Researcher: The target is the Bacillaceae protein annotated as Pathogenicity locus, or possibly one domain of it: MKTKSMKRPKLPLTTEEKALLRKVKLKISDISRVDAEDLAIIINASYERALTLRGLAQFQMIPSIGVRLSEDLVYKLELYHLNDMKKMDGATLLNQLEEKLGYWTDPCVEDQLRCVIHHANHPNSDKQWHDFTDERKAFRKEYGYPISRPRKAWHDKRDG

The starting binder is a nanobody, numbered sequentially along its chain: QVQLQESGGGLVQAGGSLRLSCAASRSLNRSVDINWYRQPPGMQRELVATIDGLDKTKYADSVKGRFTISRDRARNTVYLQMNSLKPEDTGVYYCNARLYVRFSGEELDYWGQGTQVTVSS

Folding the sequences together gives this model.
Amino acid sequence: MKTKSMKRPKLPLTTEEKALLRKVKLKISDISRVDAEDLAIIINASYERALTLRGLAQFQMIPSIGVRLSEDLVYKLELYHLNDMKKMDGATLLNQLEEKLGYWTDPCVEDQLRCVIHHANHPNSDKQWHDFTDERKAFRKEYGYPISRPRKAWHDKRDG
Amino acid sequence: QVQLQESGGGLVQAGGSLRLSCAASRSLNRSVDINWYRQPPGMQRELVATIDGLDKTKYADSVKGRFTISRDRARNTVYLQMNSLKPEDTGVYYCNARLYVRFSGEELDYWGQGTQVTVSS
Repeated sequence: MKTKSMKRPKLPLTTEEKALLRKVKLKISDISRVDAEDLAIIINASYERALTLRGLAQFQMIPSIGVRLSEDLVYKLELYHLNDMKKMDGATLLNQLEEKLGYWTDPCVEDQLRCVIHHANHPNSDKQWHDFTDERKAFRKEYGYPISRPRKAWHDKRDG
Repeated sequence: QVQLQESGGGLVQAGGSLRLSCAASRSLNRSVDINWYRQPPGMQRELVATIDGLDKTKYADSVKGRFTISRDRARNTVYLQMNSLKPEDTGVYYCNARLYVRFSGEELDYWGQGTQVTVSS
């Protein structure tokens, strides 16, 4: 059972954009699969905004992946499509995210990134982020984190 | 939204040729058909030619063999080459972009303002 049909991504759509989607009977749950150029025409938006919205929708359709990580992928890492992540490395991607954020993250964030990359390569998988915890622990035990890792912790920021 | 601008109309003698252009305000993808319609004086608008997103073409019977629709994707422009023109080809020619919305089956239509073609005998 794929959870896509039960998920409705949280997207920063304007009132006008929502009305345009209703006019053509396009569901918010369908946005992840719409061509970004078509979406731009449909909602009367720039191609860049359409890429952002579709990227946010696409990542949120992944099992156990929510809006918060999807926003980091799109806004912090400028990733807009799952297919662009097929050859990425989860540990490297976490290091890049922490550099952009300026603080080190809850360890489960890397598990979520590894989950996203897995789903880029295995679209029909039902794995969730916690299925990648042992893999992350083993990697970080052997290789650690880069010397340049931010010293400030995620829980030192009013994050939460 | 898509803005369409037609050009190339005018007055021509029967047997002559014209090439109409339809410039689009943005690149159009494989989901968009481009159509030429014409409205003869005092008559309803009628479909003349279509080029779909895969560059397949269709023509009204009345223009087959005389008109050719083509596309320059780099310039976001569609052309209608009109040869062997007849007085009955006289009318206002409109460019139309039609987007088929997947999953819903709805269509969005965008129209140009039209260009006058007059064929004198």

Where do they meet?

Modeller: The binder's CDR3 covers the target's nonpolar Val24, Leu26, Ile41 and Ile42, with Lys25 and Arg33 alongside. CDR1 reaches the target's acidic Asp35, Glu37 and Asp38. All structures and binding changes here are computed, not measured.

Researcher: Does the binder mutation p.Arg26Val sacrifice predicted binding strength?

Modeller: Yes, and the variant has no reliable pose. In CDR1, Arg26 rests against the target's Ala40 and Ile41, which valine may be too short to reach. The starting design remains the running best.

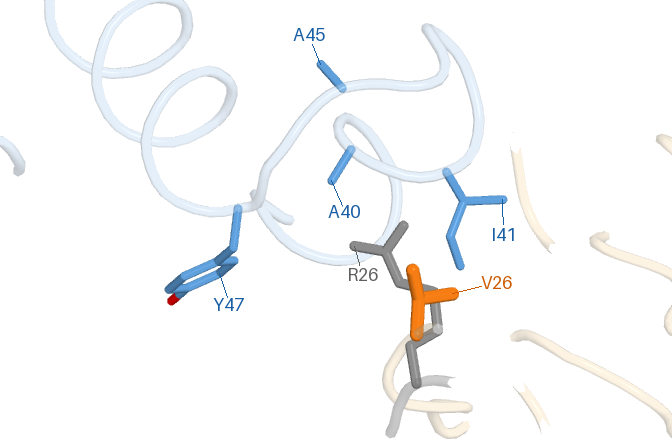
p.Arg26Val near target Ala40, Ile41, Ala45 and Tyr47, with the old side chain gray, the new orange and target residues blue. Each close-up shows one of several predicted models, with close polar atoms joined by dashes; the text goes by what most predictions agree on, which may be fewer bonds.

Researcher: Weaker or stronger: the binder with p.Ser31Arg/p.Val101Glu/p.Leu108Asp?

Modeller: Predicted weaker, with no trustworthy placement, so we discard it. Ser31 hydrogen-bonds to target Asp38, while Val101 and Leu108 cover target Val24 and Ile42. Burying acids there is probably costly, though this trial cannot separate the mutations.

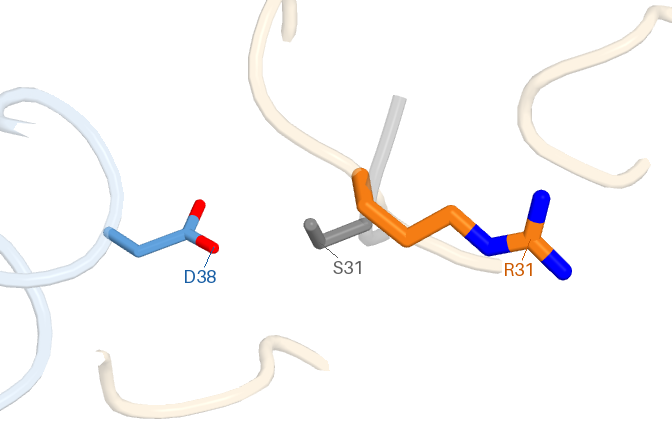
p.Ser31Arg laid onto the earlier pose, near target Asp38.

Researcher: How would you characterise the impact of p.Asp109Asn on the bound state?

Modeller: The modelled bound state is essentially unaltered. Neither residue at this CDR3 position steadily touches the target, which may be why the charge matters little. Asp109 stays.

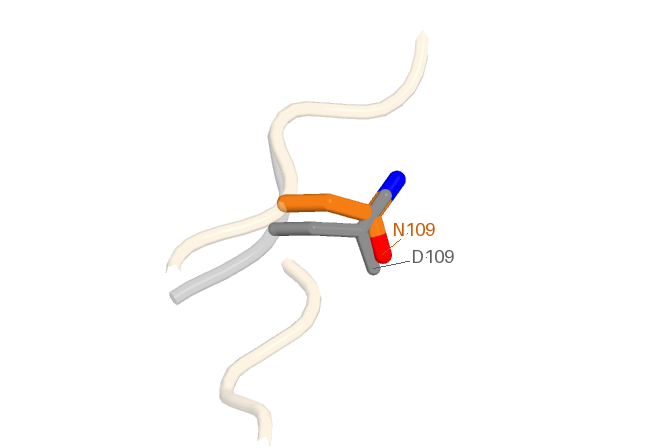
p.Asp109Asn, with no target residue close enough to draw.

Researcher: Does p.Asn29Ser cost binding strength?

Modeller: No, predicted strength improves, making this the running best. In CDR1, serine keeps asparagine's hydrogen bond to target Asp38 and its contact with Glu37, but loses the bond to Asp35. Binder Val101 picks up target Leu26, while binder Val2 and Phe103 shed contacts. These shifts do not clearly explain the gain.

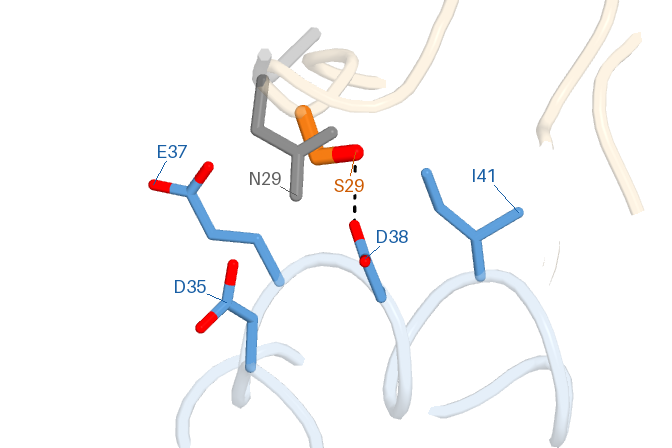
p.Asn29Ser near target Asp35, Glu37, Asp38 and Ile41.

Researcher: Is binding weaker or stronger with p.Glu106Trp?

Modeller: Weaker in the prediction, so Glu106 stays. This CDR3 glutamate touches target Val24 and forms a salt bridge with Lys25; tryptophan merely leans on Lys25. Binder Val101 also loses its nonpolar partners, and new contacts from Leu99 and Phe103 apparently cannot compensate.

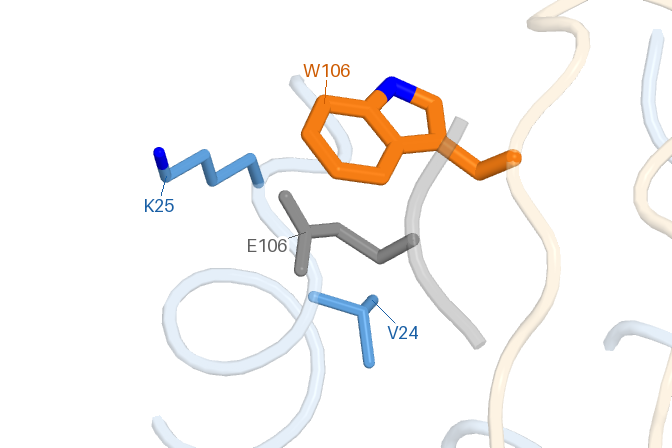
p.Glu106Trp near target Val24 and Lys25.

Researcher: What does p.Arg26Glu/p.Leu28Gln/p.Leu108Val do to the bound state?

Modeller: It is predicted to be greatly destabilised, with no dependable pose, and we drop it. In the running best, Arg26 hydrogen-bonds to the target backbone at Ala40 and Ala45, Leu28 grazes target Glu37 and Ile41, and Leu108 touches target Val24. Glutamate cannot donate those bonds, one plausible contributor.

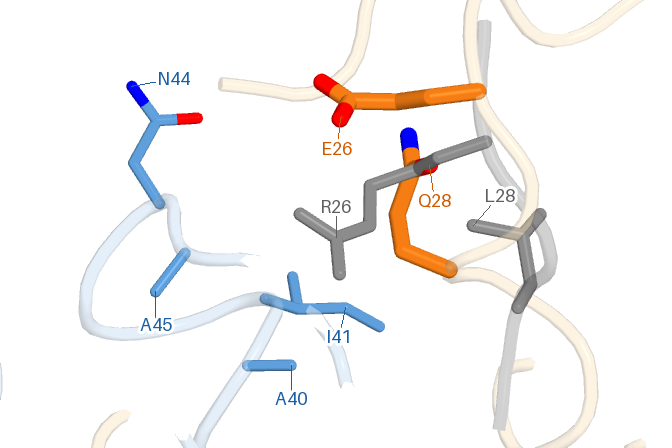
p.Arg26Glu/p.Leu28Gln laid onto the earlier pose, near target Ala40, Ile41, Asn44 and Ala45.

Researcher: Does p.Ser29Val/p.Arg30Leu/p.Ser104Arg sacrifice strength?

Modeller: Yes, predicted strength falls sharply and the placement is uncertain, so none is kept. Gone are the hydroxyls of Ser29, which bonds to target Asp38, and Ser104, which bonds to target Val24's backbone. Arg30 only brushes target Glu37. The incoming arginine might also repel target Lys25.

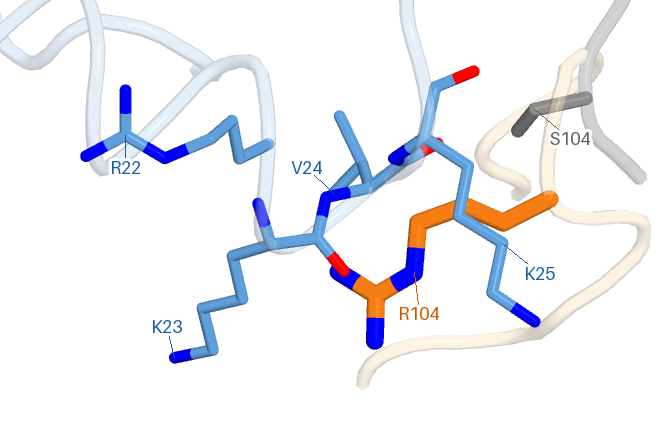
p.Ser104Arg laid onto the earlier pose, near target Arg22, Lys23, Val24 and Lys25.

Researcher: Weaker or stronger with p.Ile34Val/p.Tyr100Phe/p.Ser104Thr?

Modeller: Predicted stronger, and all three enter the running best. Binder positions 34 and 100 make no lasting target contact before or after. Thr104 preserves serine's hold on target Val24 and Lys25 and adds Leu26. Its extra methyl may help, but no variant isolates it.

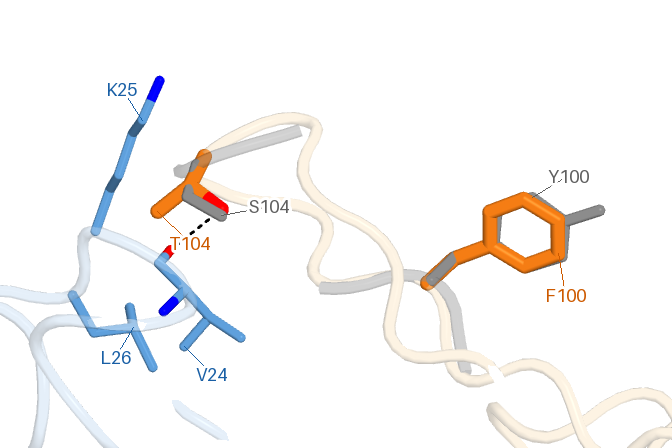
p.Ser104Thr/p.Tyr100Phe, with target Val24, Lys25 and Leu26.

Researcher: How would you characterise the bound state with p.Phe103Asp?

Modeller: About as stable in the model, so we keep Phe103. Its ring lies against target Arg33 and Val34, whereas aspartate forms a salt bridge with Arg33. Binder Leu108 also loses target Ile42. The charge pair seems roughly to offset the lost packing.

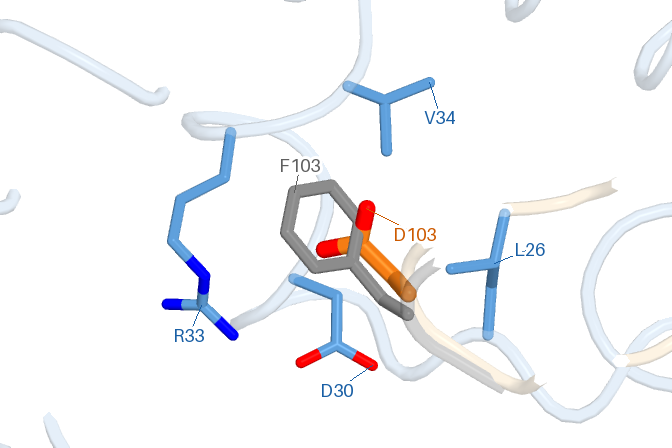
p.Phe103Asp near target Leu26, Asp30, Arg33 and Val34.

Researcher: Is strength sacrificed with p.Arg26Val/p.Thr104Asp/p.Glu106Asp?

Modeller: Yes, heavily in the prediction, which finds no convincing pose; the running best stands. Arg26 and Thr104 both donate hydrogen bonds to the target backbone, which their replacements' side chains cannot. The shorter Asp106 may also struggle to reach target Lys25.

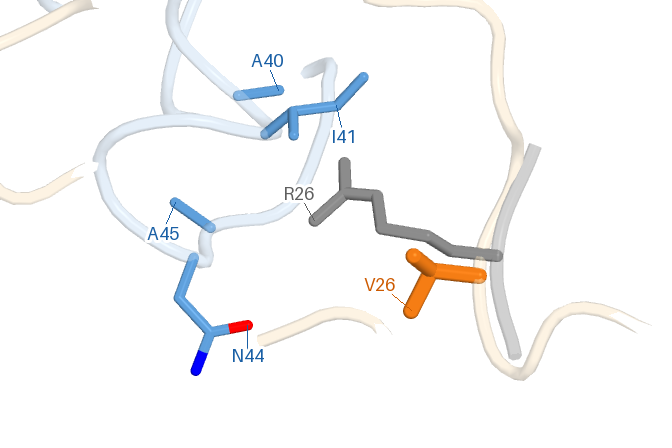
p.Arg26Val laid onto the earlier pose, near target Ala40, Ile41, Asn44 and Ala45.

Researcher: Weaker or stronger: p.Ser29Tyr/p.Leu99Lys/p.Glu106Asp?

Modeller: Predicted much weaker, without a credible pose, so it is set aside. Tyrosine may crowd Ser29's spot by target Asp38, lysine brings charge where Leu99 meets target Ile41 and Ile42, and the partner of target Lys25 is shortened. Any could contribute.

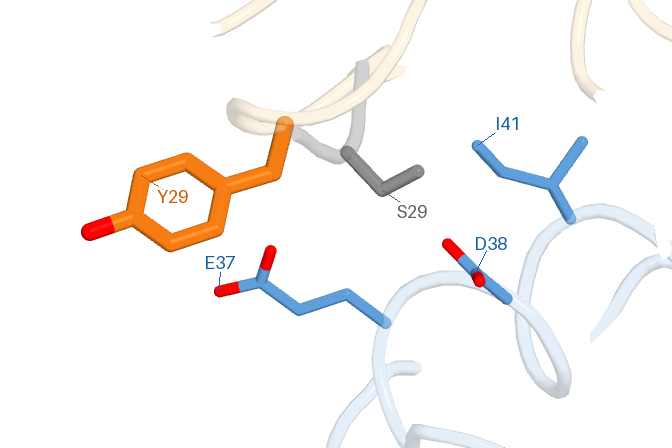
p.Ser29Tyr laid onto the earlier pose, near target Glu37, Asp38 and Ile41.

Researcher: How does p.Phe103Val affect the bound state?

Modeller: The computed bound state is stabilised, and this becomes the running best. Valine gives up the ring's contact with target Val34, keeps Arg33 and gains Leu26 and Asp30. Since aspartate only matched phenylalanine, being both compact and nonpolar seems to be the advantage.

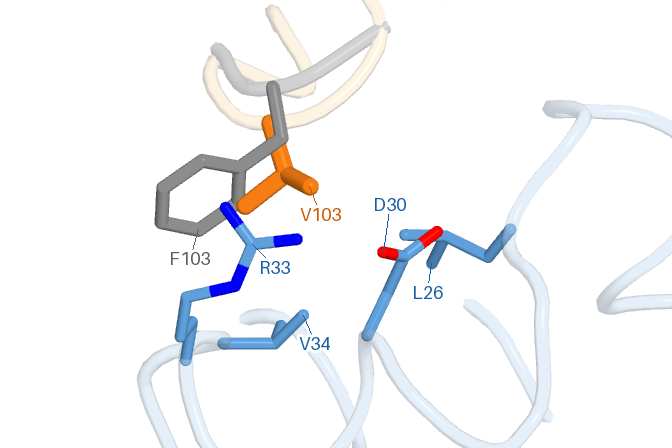
p.Phe103Val near target Leu26, Asp30, Arg33 and Val34.

Researcher: Does p.Arg26His give up binding strength?

Modeller: Yes, predicted strength drops, so Arg26 stays. Histidine still touches target Ala40 and Ile41 and bonds to Ala45's backbone, but loses the bond to Ala40. Binder Gln1 stops packing against target Asn44, while binder Val2 gains Ile41. As with valine, arginine's reach and hydrogen-bond donors seem hard to replace.

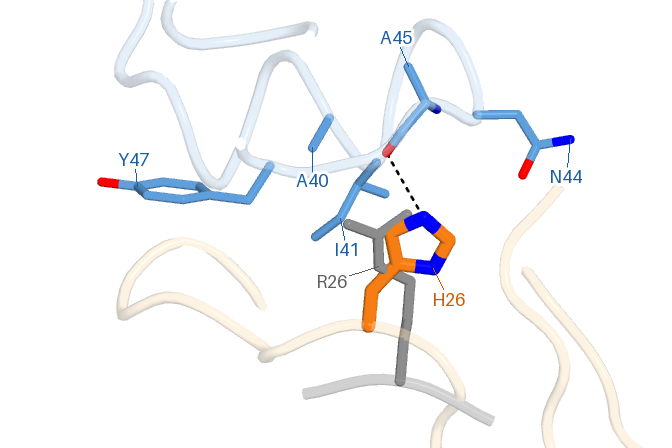
p.Arg26His near target Ala40, Ile41, Asn44, Ala45 and Tyr47.

Researcher: Weaker or stronger with p.Val101Leu/p.Leu108Ile/p.Tyr110His?

Modeller: Far weaker in the model, and not carried forward. Binder position 101 loses target Val24 and Leu26, position 108 loses Ile42, and histidine only skims Ile41, where tyrosine sat. Binder Thr104 also loses its backbone bond to target Val24. This patch apparently needs the right shape as well as nonpolar character.

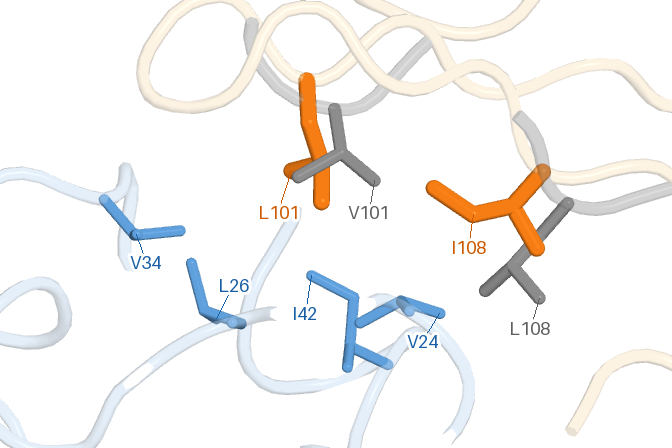
p.Val101Leu/p.Leu108Ile near target Val24, Leu26, Val34 and Ile42.

Researcher: What is the impact of p.Ser27Thr/p.Leu28Ala/p.Ser31Gly on the bound state?

Modeller: It is predicted to be strongly destabilised, so the running best holds. Binder positions 27 and 28 lose their faint touch on target Ile41, and glycine lacks Ser31's hydrogen bond to target Asp38. Binder Arg26 and Ser29 lose packing too, suggesting that CDR1 as a whole loosens.

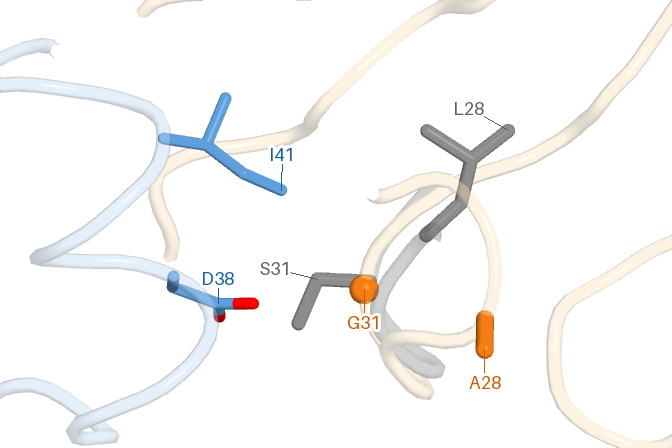
p.Ser31Gly/p.Leu28Ala near target Asp38 and Ile41.

Researcher: Does p.Leu99Trp sacrifice binding strength?

Modeller: Yes, the predicted loss is large and no pose is reliable. Leu99 nestles against target Asp38, Ile41 and Ile42, probably leaving too little room for tryptophan. Leucine stays.

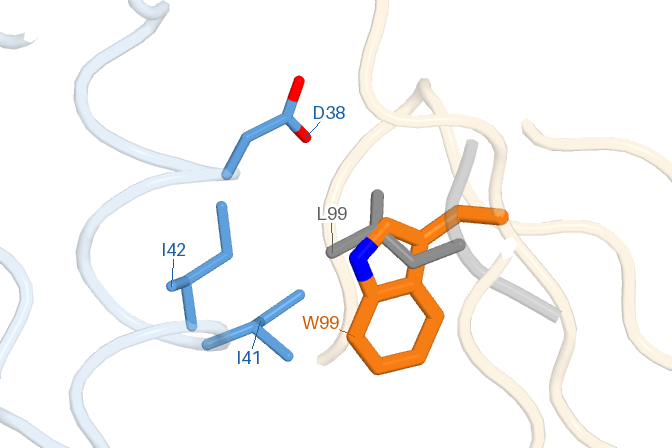
p.Leu99Trp near target Asp38, Ile41 and Ile42.

Researcher: Weaker or stronger: the binder with p.Ser31Glu?

Modeller: Predicted weaker, so Ser31 stays. Glutamate touches target Asp38 but loses serine's hydrogen bond, and the like charges probably repel.

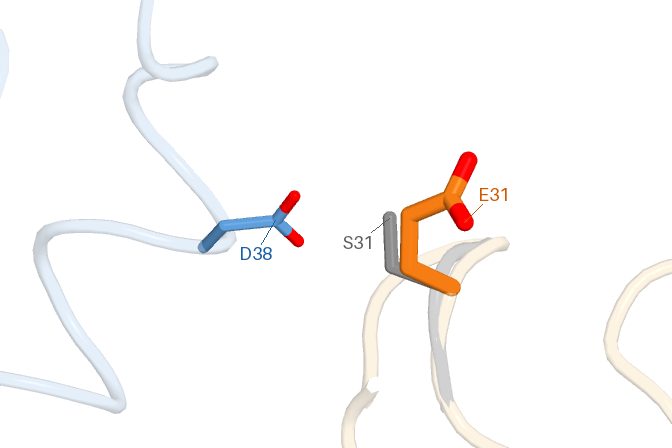
p.Ser31Glu beside target Asp38.

Researcher: Which design is best overall?

Modeller: The one carrying p.Asn29Ser/p.Ile34Val/p.Tyr100Phe/p.Phe103Val/p.Ser104Thr. It is predicted to bind far better than the start, with a confidently modelled interface.

Its sequence is: QVQLQESGGGLVQAGGSLRLSCAASRSLSRSVDVNWYRQPPGMQRELVATIDGLDKTKYADSVKGRFTISRDRARNTVYLQMNSLKPEDTGVYYCNARLFVRVTGEELDYWGQGTQVTVSS

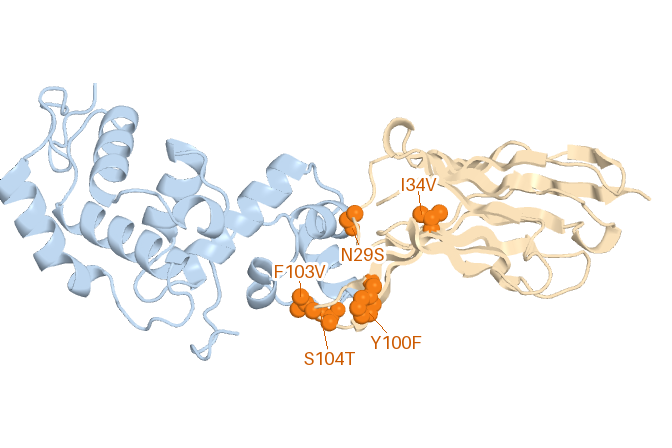
The final complex, with the target pale blue, the binder pale orange and side chains that differ from the start as orange spheres.

Researcher: What does this target want from a binder?

Modeller: The predictions favor closely fitted nonpolar side chains over the target's Val24, Leu26, Ile41 and Ile42: the binder's Leu99, Val101, Leu108 and Tyr110, with a compact Val103 by target Leu26 and Arg33. Around these, they favor binder Arg26 and Thr104 bonding to the target backbone, small hydroxyls at binder 29 and 31 for target Asp38, and binder Glu106 pairing with target Lys25.

They disfavor tryptophan at binder 99 or 106, glutamate at 31 and shorter replacements for Arg26. Charge on the nonpolar patch also looks best avoided, though that evidence comes only from combined mutations.